Designing a minibinder for a bacterial gamma carbonic anhydrase family protein

Target sequence: MNYTVYNNLPDIKNAYFIAPNADIIGNVQIGRASSVWFGAVIRGDSEMILIGEETNIQDLCVLHADGGINVSIGNRVTIGHKCMIHGCTIGDNSLIGIGAIILNNAKIGKNCMVGAGSLVLENTIIPDNSLVVGSPAKVKRLLTEEEINKITQNAINYKNKSLQYNKMEQPRLNVVN

Starting binder sequence: SSEENIALEALMAPYLSPERVERLRSARRDAEAALAAAERDGSPENRRRLEEAQERYSDTYTSADIMIMVDHIL

In silico complex, binder last:
């Protein structure tokens, strides 16, 4: 049996959906209309993990930071399945592709896309509106308006999906409150 | 190679609109034509045109990847 653990410091009350097997630990703030999906681990036991509004943290993601380095994730951000997000800043309306790894002090701007399986090294600075791919990841080009709008649509889709999941009956565990 | 690109496009096609499939195939054919021209005449102008056509194909390909990821993977 697995417990979902909430620290008294986390402000998660305005999230639309938190999966019952997600683990949220320590100094974590999650904004309105955001969602955390199955098996995700958000561990703010060293520094703050700040997650904005209408942001989705998909299945099996890990968010963590070393001492002295916060995790800051903006609004309408998509963190795709199985991402490793470590000590970094991600600007509004960005999409982190499935299986990507973002390392300490990386700064990803607004309206960016990190390609699936990309490795964003420590201290990497990614300008706004960038498509970033590879291991190690590099800016490939600017995103088009159509591509940026597609990223926004994904955040809207996940916001709506999270409302549906919030209305569903959750699995019950034999737990001591 | 051209054969590898054609095979990749065929794998992507079921997940894209017909219009996007045609954009992708057209950009590939333009890059192939530019390559043939540069092979016949390696002038700076033909090399520049080849580079531009290859970049357009790469851009069109990565855009299709984004659409597939959002619509079918995420």
């Amino acid at each position: 049996m697995n417990y979902t653990v909430y620290n008294n410091l986390p402000d998660i009350k305005n999230a639309y959906f938190i999966a019952p097997n997600a683990d949220i630990i320590g100094n974590v703030q999650i904004g309105r209309a955001s969602s955390v999906w199955f098996g995700a681990v958000i561990r703010g036991d060293s520094e703050m993990i700040l997650i904005g509004e209408e942001t989705n943290i998909q299945d099996l993601c890990v968010l963590h930071a070393d001492g002295g380095i916060n995790v800051s994730i903006g609004n309408r951000v998509t963190i795709g399945h199985k991402c490793m997000i470590h000590g970094c800043t991600i600007g509004d309306n960005s999409l982190i592709g499935i299986g990507a790894i973002i390392l300490n002090n990386a700064k990803i701007g607004k309206n960016c896309m990190v390609g699936a399986g990309s490795l964003v090294l420590e201290n990497t600075i990614i300008p706004d509106n960038s498509l970033v791919v590879g291991s190690p990841a590099k800016v490939k080009r600017l995103l088009t308006e159509e591509e940026i709008n597609k990223i926004t649509q994904n955040a809207i889709n996940y916001k709506n999906k999270s409302l549906q999941y919030n209305k569903m009956e959750q699995p019950r565990l034999n737990v001591v409150n | 190679s051209s054969e590898e690109n054609i095979a990749l496009e065929a794998l992507m096609a079921p997940y894209l609109s017909p219009e996007r499939v045609e954009r992708l195939r057209s950009a590939r054919r333009d890059a192939e034509a530019a390559l043939a021209a540069a092979e016949r005449d390696g002038s700076p102008e033909n090399r520049r045109r080849l580079e531009e056509a290859q970049e357009r194909y790469s851009d069109t390909y990565t855009s299709a990847d984004i659409m597939i990821m959002v619509d079918h993977i995420l």

All structures and binding effects here are a model's best guesses, computed rather than measured.

1. Would I regret ordering L to V at position 74, going by predicted binding? This last residue of the binder rests against the target's L95 and N154, and its backbone hydrogen-bonds to Y158. Probably: predicted binding is far worse. The model cannot place the variant reliably on the target. Valine's shorter reach may leave this end of the starting design poorly anchored.

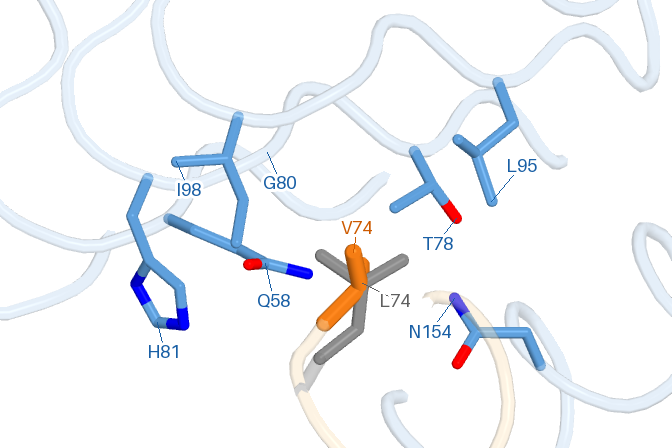
L to V at binder position 74 beside target L95, I98 and N154, with the old side chain gray, the new one orange and target residues blue. Throughout, dashed lines are the polar contacts of just the one model drawn; only those that persist from model to model count as bonds in the text.

2. If my budget covers only predicted improvements, does V to R at position 70 qualify? V70, in the binder's third helix, lies against target K150 and N154. It does not: predicted binding falls sharply. No dependable bound structure emerges, perhaps because arginine brings a long, positive side chain into a snug site beside the positive K150.

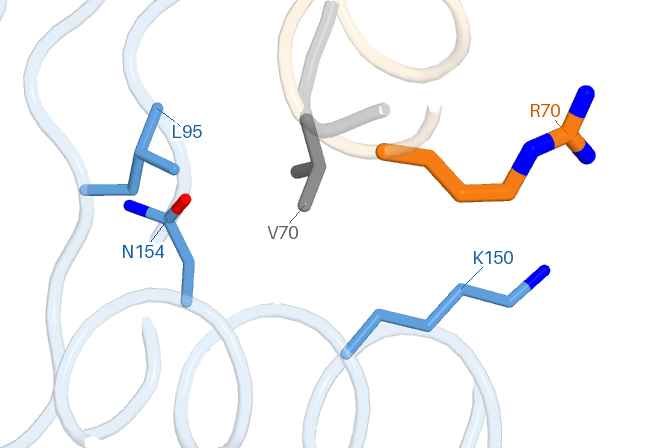
V to R at binder position 70, with target L95, K150 and N154.

3. Is binding predicted to be better with D to N at position 59 and V to I at position 70? Binder D59 packs against target R141, forming a salt bridge and a backbone hydrogen bond with it, while V70 touches K150 and N154. Yes, it is predicted to be better, and both mutations are kept. N59 retains only the packing, but I70 now also reaches target L95 and I151. Binder I66 gains contact with L131, and I73 gains a backbone hydrogen bond to H81. Fuller hydrophobic packing plausibly outweighs the lost salt bridge, though neither mutation is tested alone.

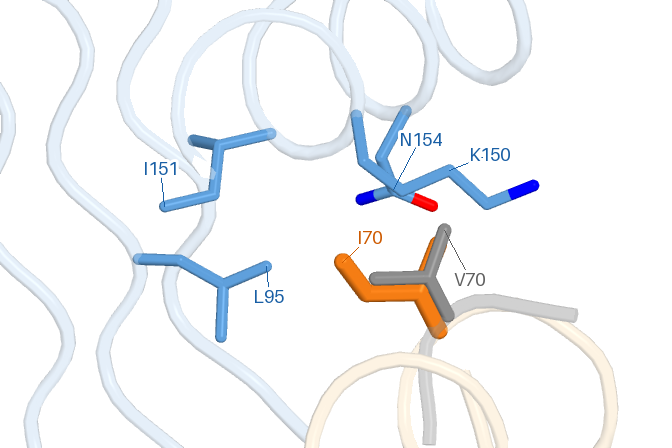
V to I at binder position 70, with target L95, K150, I151 and N154.

4. Does L to H at position 74 give a stronger or weaker predicted binder than the best design so far? L74 touches target L95 and hydrogen-bonds through its backbone to Y158. Much weaker, the model says. It finds no convincing bound arrangement, and a polar ring may be a poor partner for the hydrophobic L95.

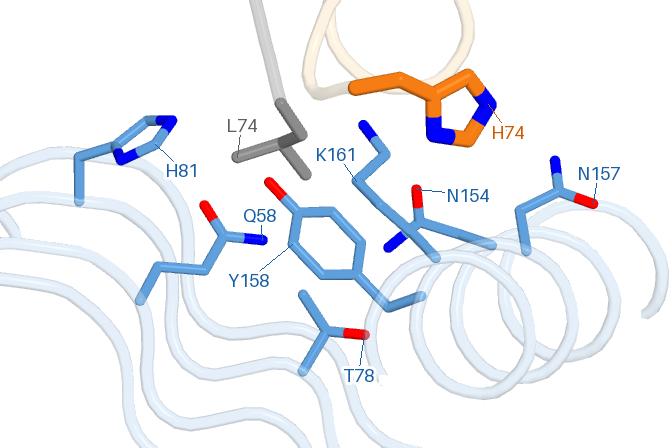
L to H at binder position 74, with target residues including H81, N154 and Y158.

5. Might S to D at position 26 be expected to weaken binding? S26, in the binder's second helix, has no lasting contact with the target. No, predicted binding is similar, and the mutation is not kept. D26 makes no lasting contact either, so its charge is probably too distant to matter.

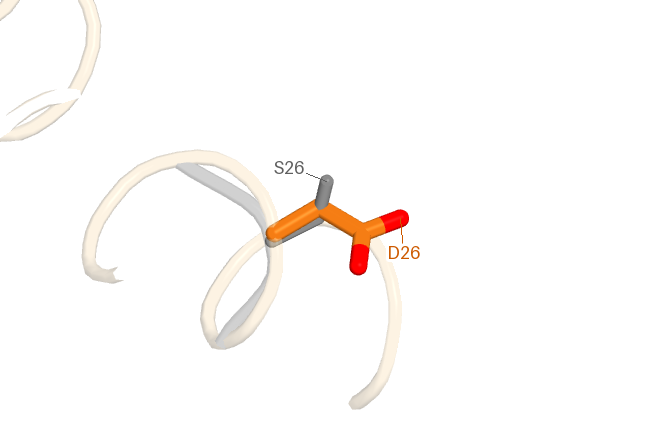
S to D at binder position 26, with no target residue near enough to draw.

6. Is predicted binding preserved, improved or reduced by N to A at position 59 and M to F at position 69? Binder N59 leans on target R141, and M69 lies across I98, M113 and A116. It is greatly reduced, and the modelled complex becomes unreliable. Alanine offers R141 less surface, and a rigid ring may not fit where flexible methionine does. Either could be responsible.

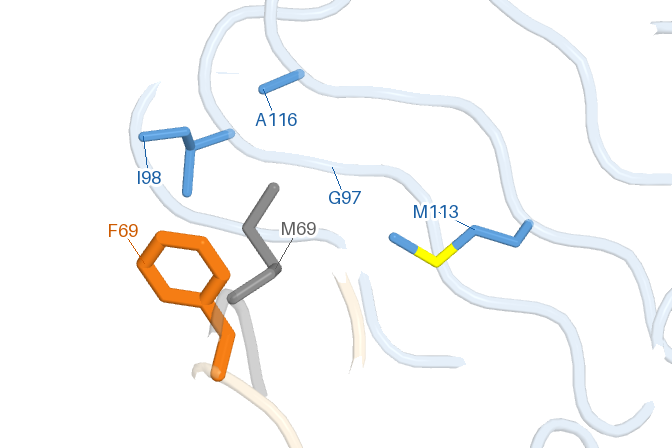
M to F at binder position 69, laid onto the earlier design's pose, with target G97, I98, M113 and A116.

7. On predicted binding, would I regret ordering N to D at position 59, T to D at position 62, I to L at position 70 and L to N at position 74? Binder N59 touches target R141, and T62 touches K140 and hydrogen-bonds to R141. I70 sits among L95, K150, I151 and N154, while L74 meets L95 and Y158. Probably: predicted binding is far poorer, with no trustworthy placement on the target. The starting design accommodates D59, so suspicion falls more on the new charge at 62, the altered branching at 70 or the polar side chain at 74.

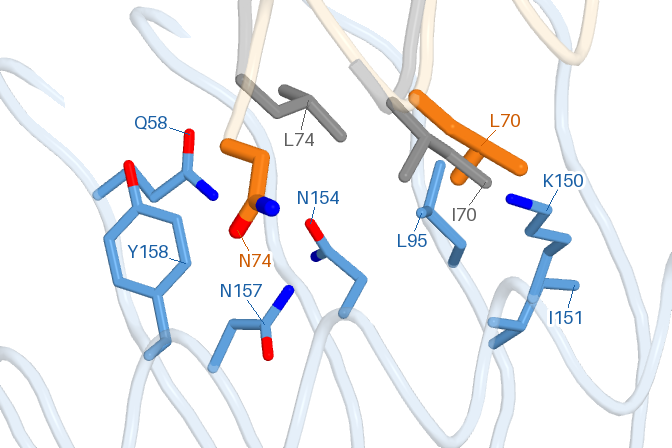
L to N at binder position 74 and I to L at position 70, with target residues including L95, I151 and N154.

8. With funds only for predicted gains, should I buy R to K at position 20, S to Q at position 63, M to Y at position 67 and D to Y at position 71? Binder R20 and D71 form salt bridges with target E146 and K150, respectively. S63 hydrogen-bonds to E147, and M67 lies against all three. No, predicted binding drops steeply, and the model settles on no clear complex. Tyrosine cannot replace the charge of D71, and the added bulk may crowd this target helix, but no single cause is isolated.

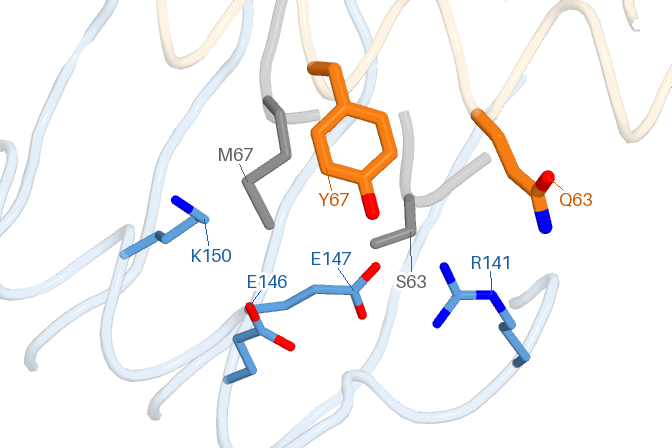
M to Y at binder position 67 and S to Q at position 63, with target R141, E146, E147 and K150.

9. Does the model expect better binding with I to F at position 73? Binder I73 touches target I98, and its backbone hydrogen-bonds to H81. Yes, predicted binding improves, and F73 is carried forward. It keeps the hydrogen bond but gives up the packing against I98, which binder L74 now supplies. Binder M69 loses contact with A116. The ring may help the binder's end settle differently, though these contacts do not clearly explain the gain.

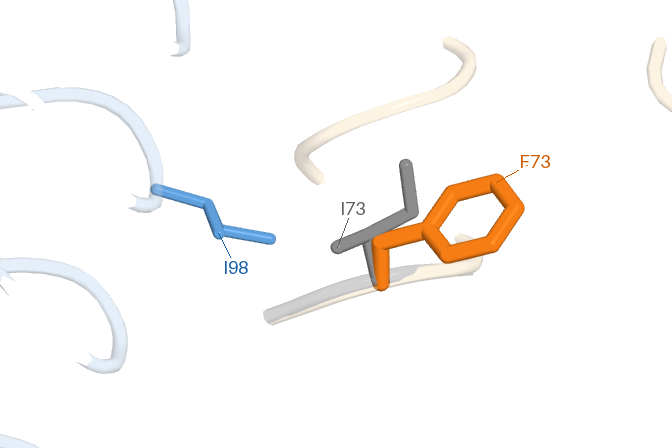
I to F at binder position 73, with target I98.

10. Is the variant with A to E at position 10 and L to V at position 74 predicted to be stronger or weaker than the best design so far? A10, in the binder's first helix, has no persistent target contact, while L74 rests on target L95 and I98. Far weaker in the prediction, which yields no credible complex. Valine could shed packing, or glutamate could disturb the binder's own helices. This pair alone cannot tell us which.

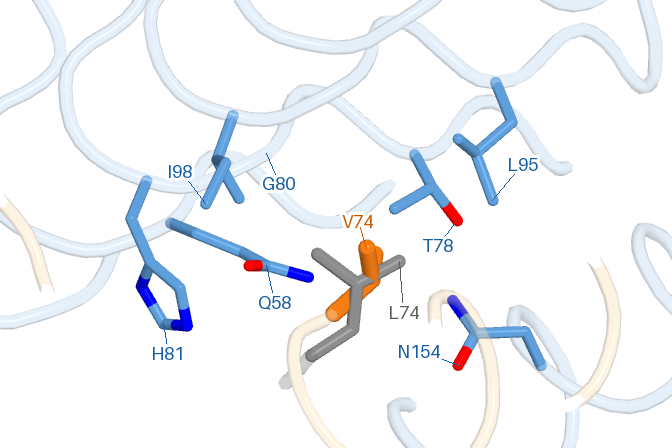
L to V at binder position 74, with target residues including H81, L95 and I98.

11. Should we expect poorer binding from T to Q at position 62 and D to Q at position 71? Binder T62 hydrogen-bonds to target R141, and D71 forms a salt bridge with K150. Yes, poorer binding is expected. Q62 keeps the hydrogen bond and adds packing against L131 and K140, while binder R23 gains a salt bridge to E146. However, Q71 only hydrogen-bonds to K150, and binder N59, I66 and M69 lose contact with R141, E147 and G97, respectively. The lost charge pair or a shift caused by the longer Q62 may outweigh the gains.

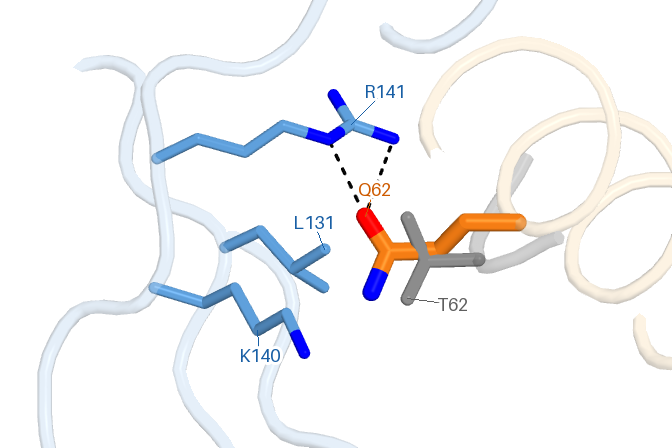
T to Q at binder position 62, with target L131, K140 and R141.

12. Does L to V at position 74 alone preserve, improve or reduce predicted binding now that F73 is present? L74 lies against target L95 and I98. Predicted binding is preserved, and the best design so far stands. V74 holds on to L95 but not I98, and binder M69 loses G97. The mutations kept since design 1 apparently make leucine less necessary. This also points to E10 as the problem in design 10, although target contacts do not say why.

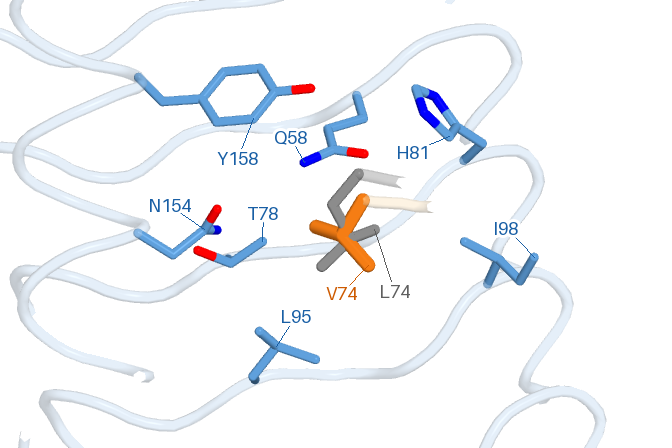
L to V at binder position 74, with target residues including L95, I98 and Y158.

13. Judging by predicted binding, would I regret ordering T to S at position 62, D to L at position 65, M to F at position 67 and L to V at position 74? Binder T62 hydrogen-bonds to target R141, and D65 has no regular target contact. M67 lies against E146, E147 and K150, and L74 against L95 and I98. No, predicted binding improves, and all four are kept. S62 retains the hydrogen bond and adds packing against K140, while F67 keeps methionine's partners. L65 makes no lasting contact, and V74 only grazes the target. Binder R23 gains a salt bridge to E146, and M69 loses G97. Since V74 alone is neutral, the gain probably involves the others, perhaps through the ring covering the carbon stretches of the target's charged side chains.

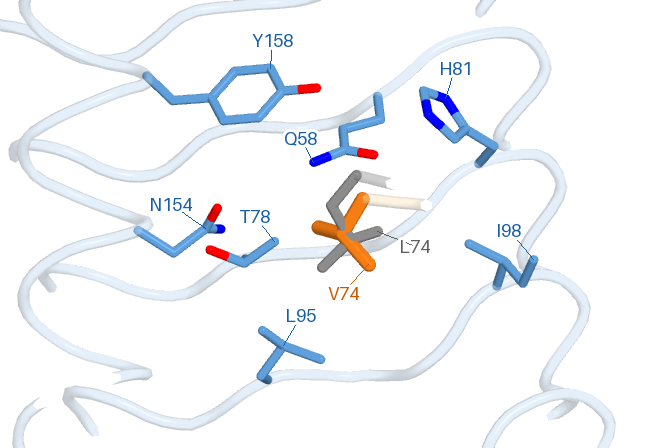
L to V at binder position 74, with target residues including Q58, L95 and I98.

14. If I can afford only predicted improvements, is there room for R to T at position 23, N to R at position 59, M to F at position 69 and V to A at position 74? Binder R23 forms a salt bridge with target E146, N59 touches R141, M69 packs against I98 and M113, and V74 makes only glancing contacts. There is not: predicted binding is much worse. T23 loses the salt bridge, and R59 sets a positive charge against R141. F69 touches A116 in place of I98 and M113, while A74 merely skims the surface. Charge and packing may both contribute.

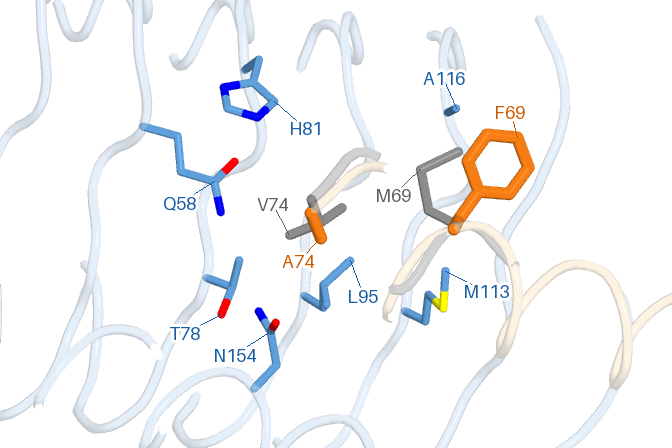
V to A at binder position 74 and M to F at position 69, with target residues including L95, M113 and A116.

15. Does the binder do better in the prediction with S to L at position 63 and M to L at position 69? Binder S63 hydrogen-bonds to target E147, and M69 rests on I98 and M113. No, predicted binding is far worse. L69 keeps the same partners, while L63 presses against E147 without a hydrogen bond. Covering that carboxylate with a hydrophobic group is the likelier cause, though L69 could also fit less well.

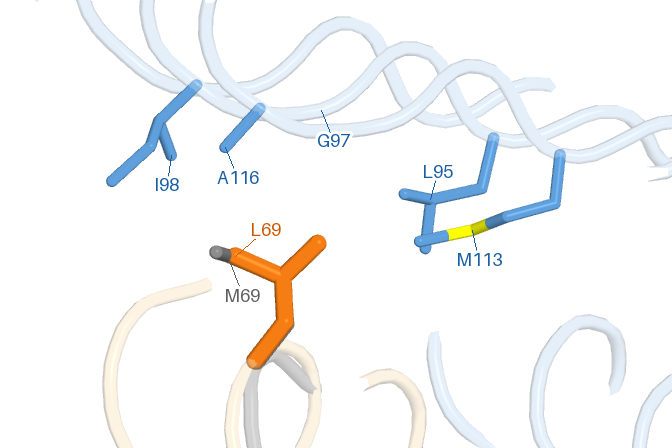
M to L at binder position 69, with target residues including I98, M113 and A116.

The best design overall is design 13, which is predicted to bind far better than the start and has a confidently modelled interface. It carries N59, S62, L65, F67, I70, F73 and V74.

Final binder sequence: SSEENIALEALMAPYLSPERVERLRSARRDAEAALAAAERDGSPENRRRLEEAQERYSNTYSSALIFIMIDHFV

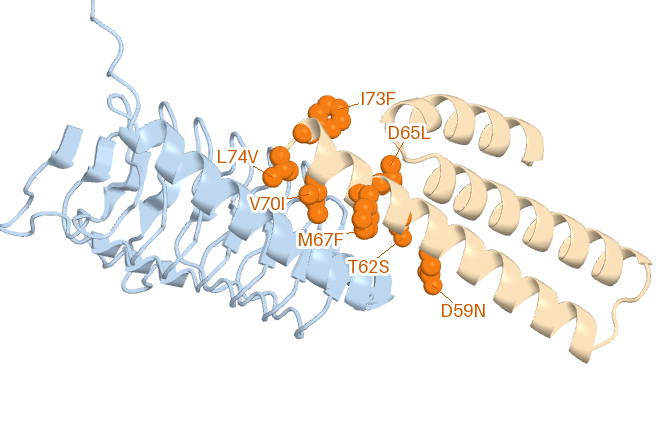
The final complex, with the target pale blue, the binder pale orange and side chains that differ from the start as orange spheres.

For this target, the predictions favor a helix with a hydrophobic face and polar edges. Binder I66, M69 and I70 cover target L95, I98, M113, L131 and I151, while F67 lies along E146, E147 and K150. Phenylalanine is favored over isoleucine at position 73, where the backbone bonds to H81. Position 74 suits leucine, or valine once the rest of the interface has improved.

At the edges, the favored binder has arginines at 20 and 23 for target E146, aspartate at 71 for K150, neutral asparagine at 59 beside R141, and small hydroxyl side chains at 62 and 63 for R141 and E147. The predictions argue against arginine at 70, histidine at 74 and probably glutamate at 10. They also discourage replacing M69, S63 or D71, or putting a positive charge at 59, though that evidence comes only from combined mutations.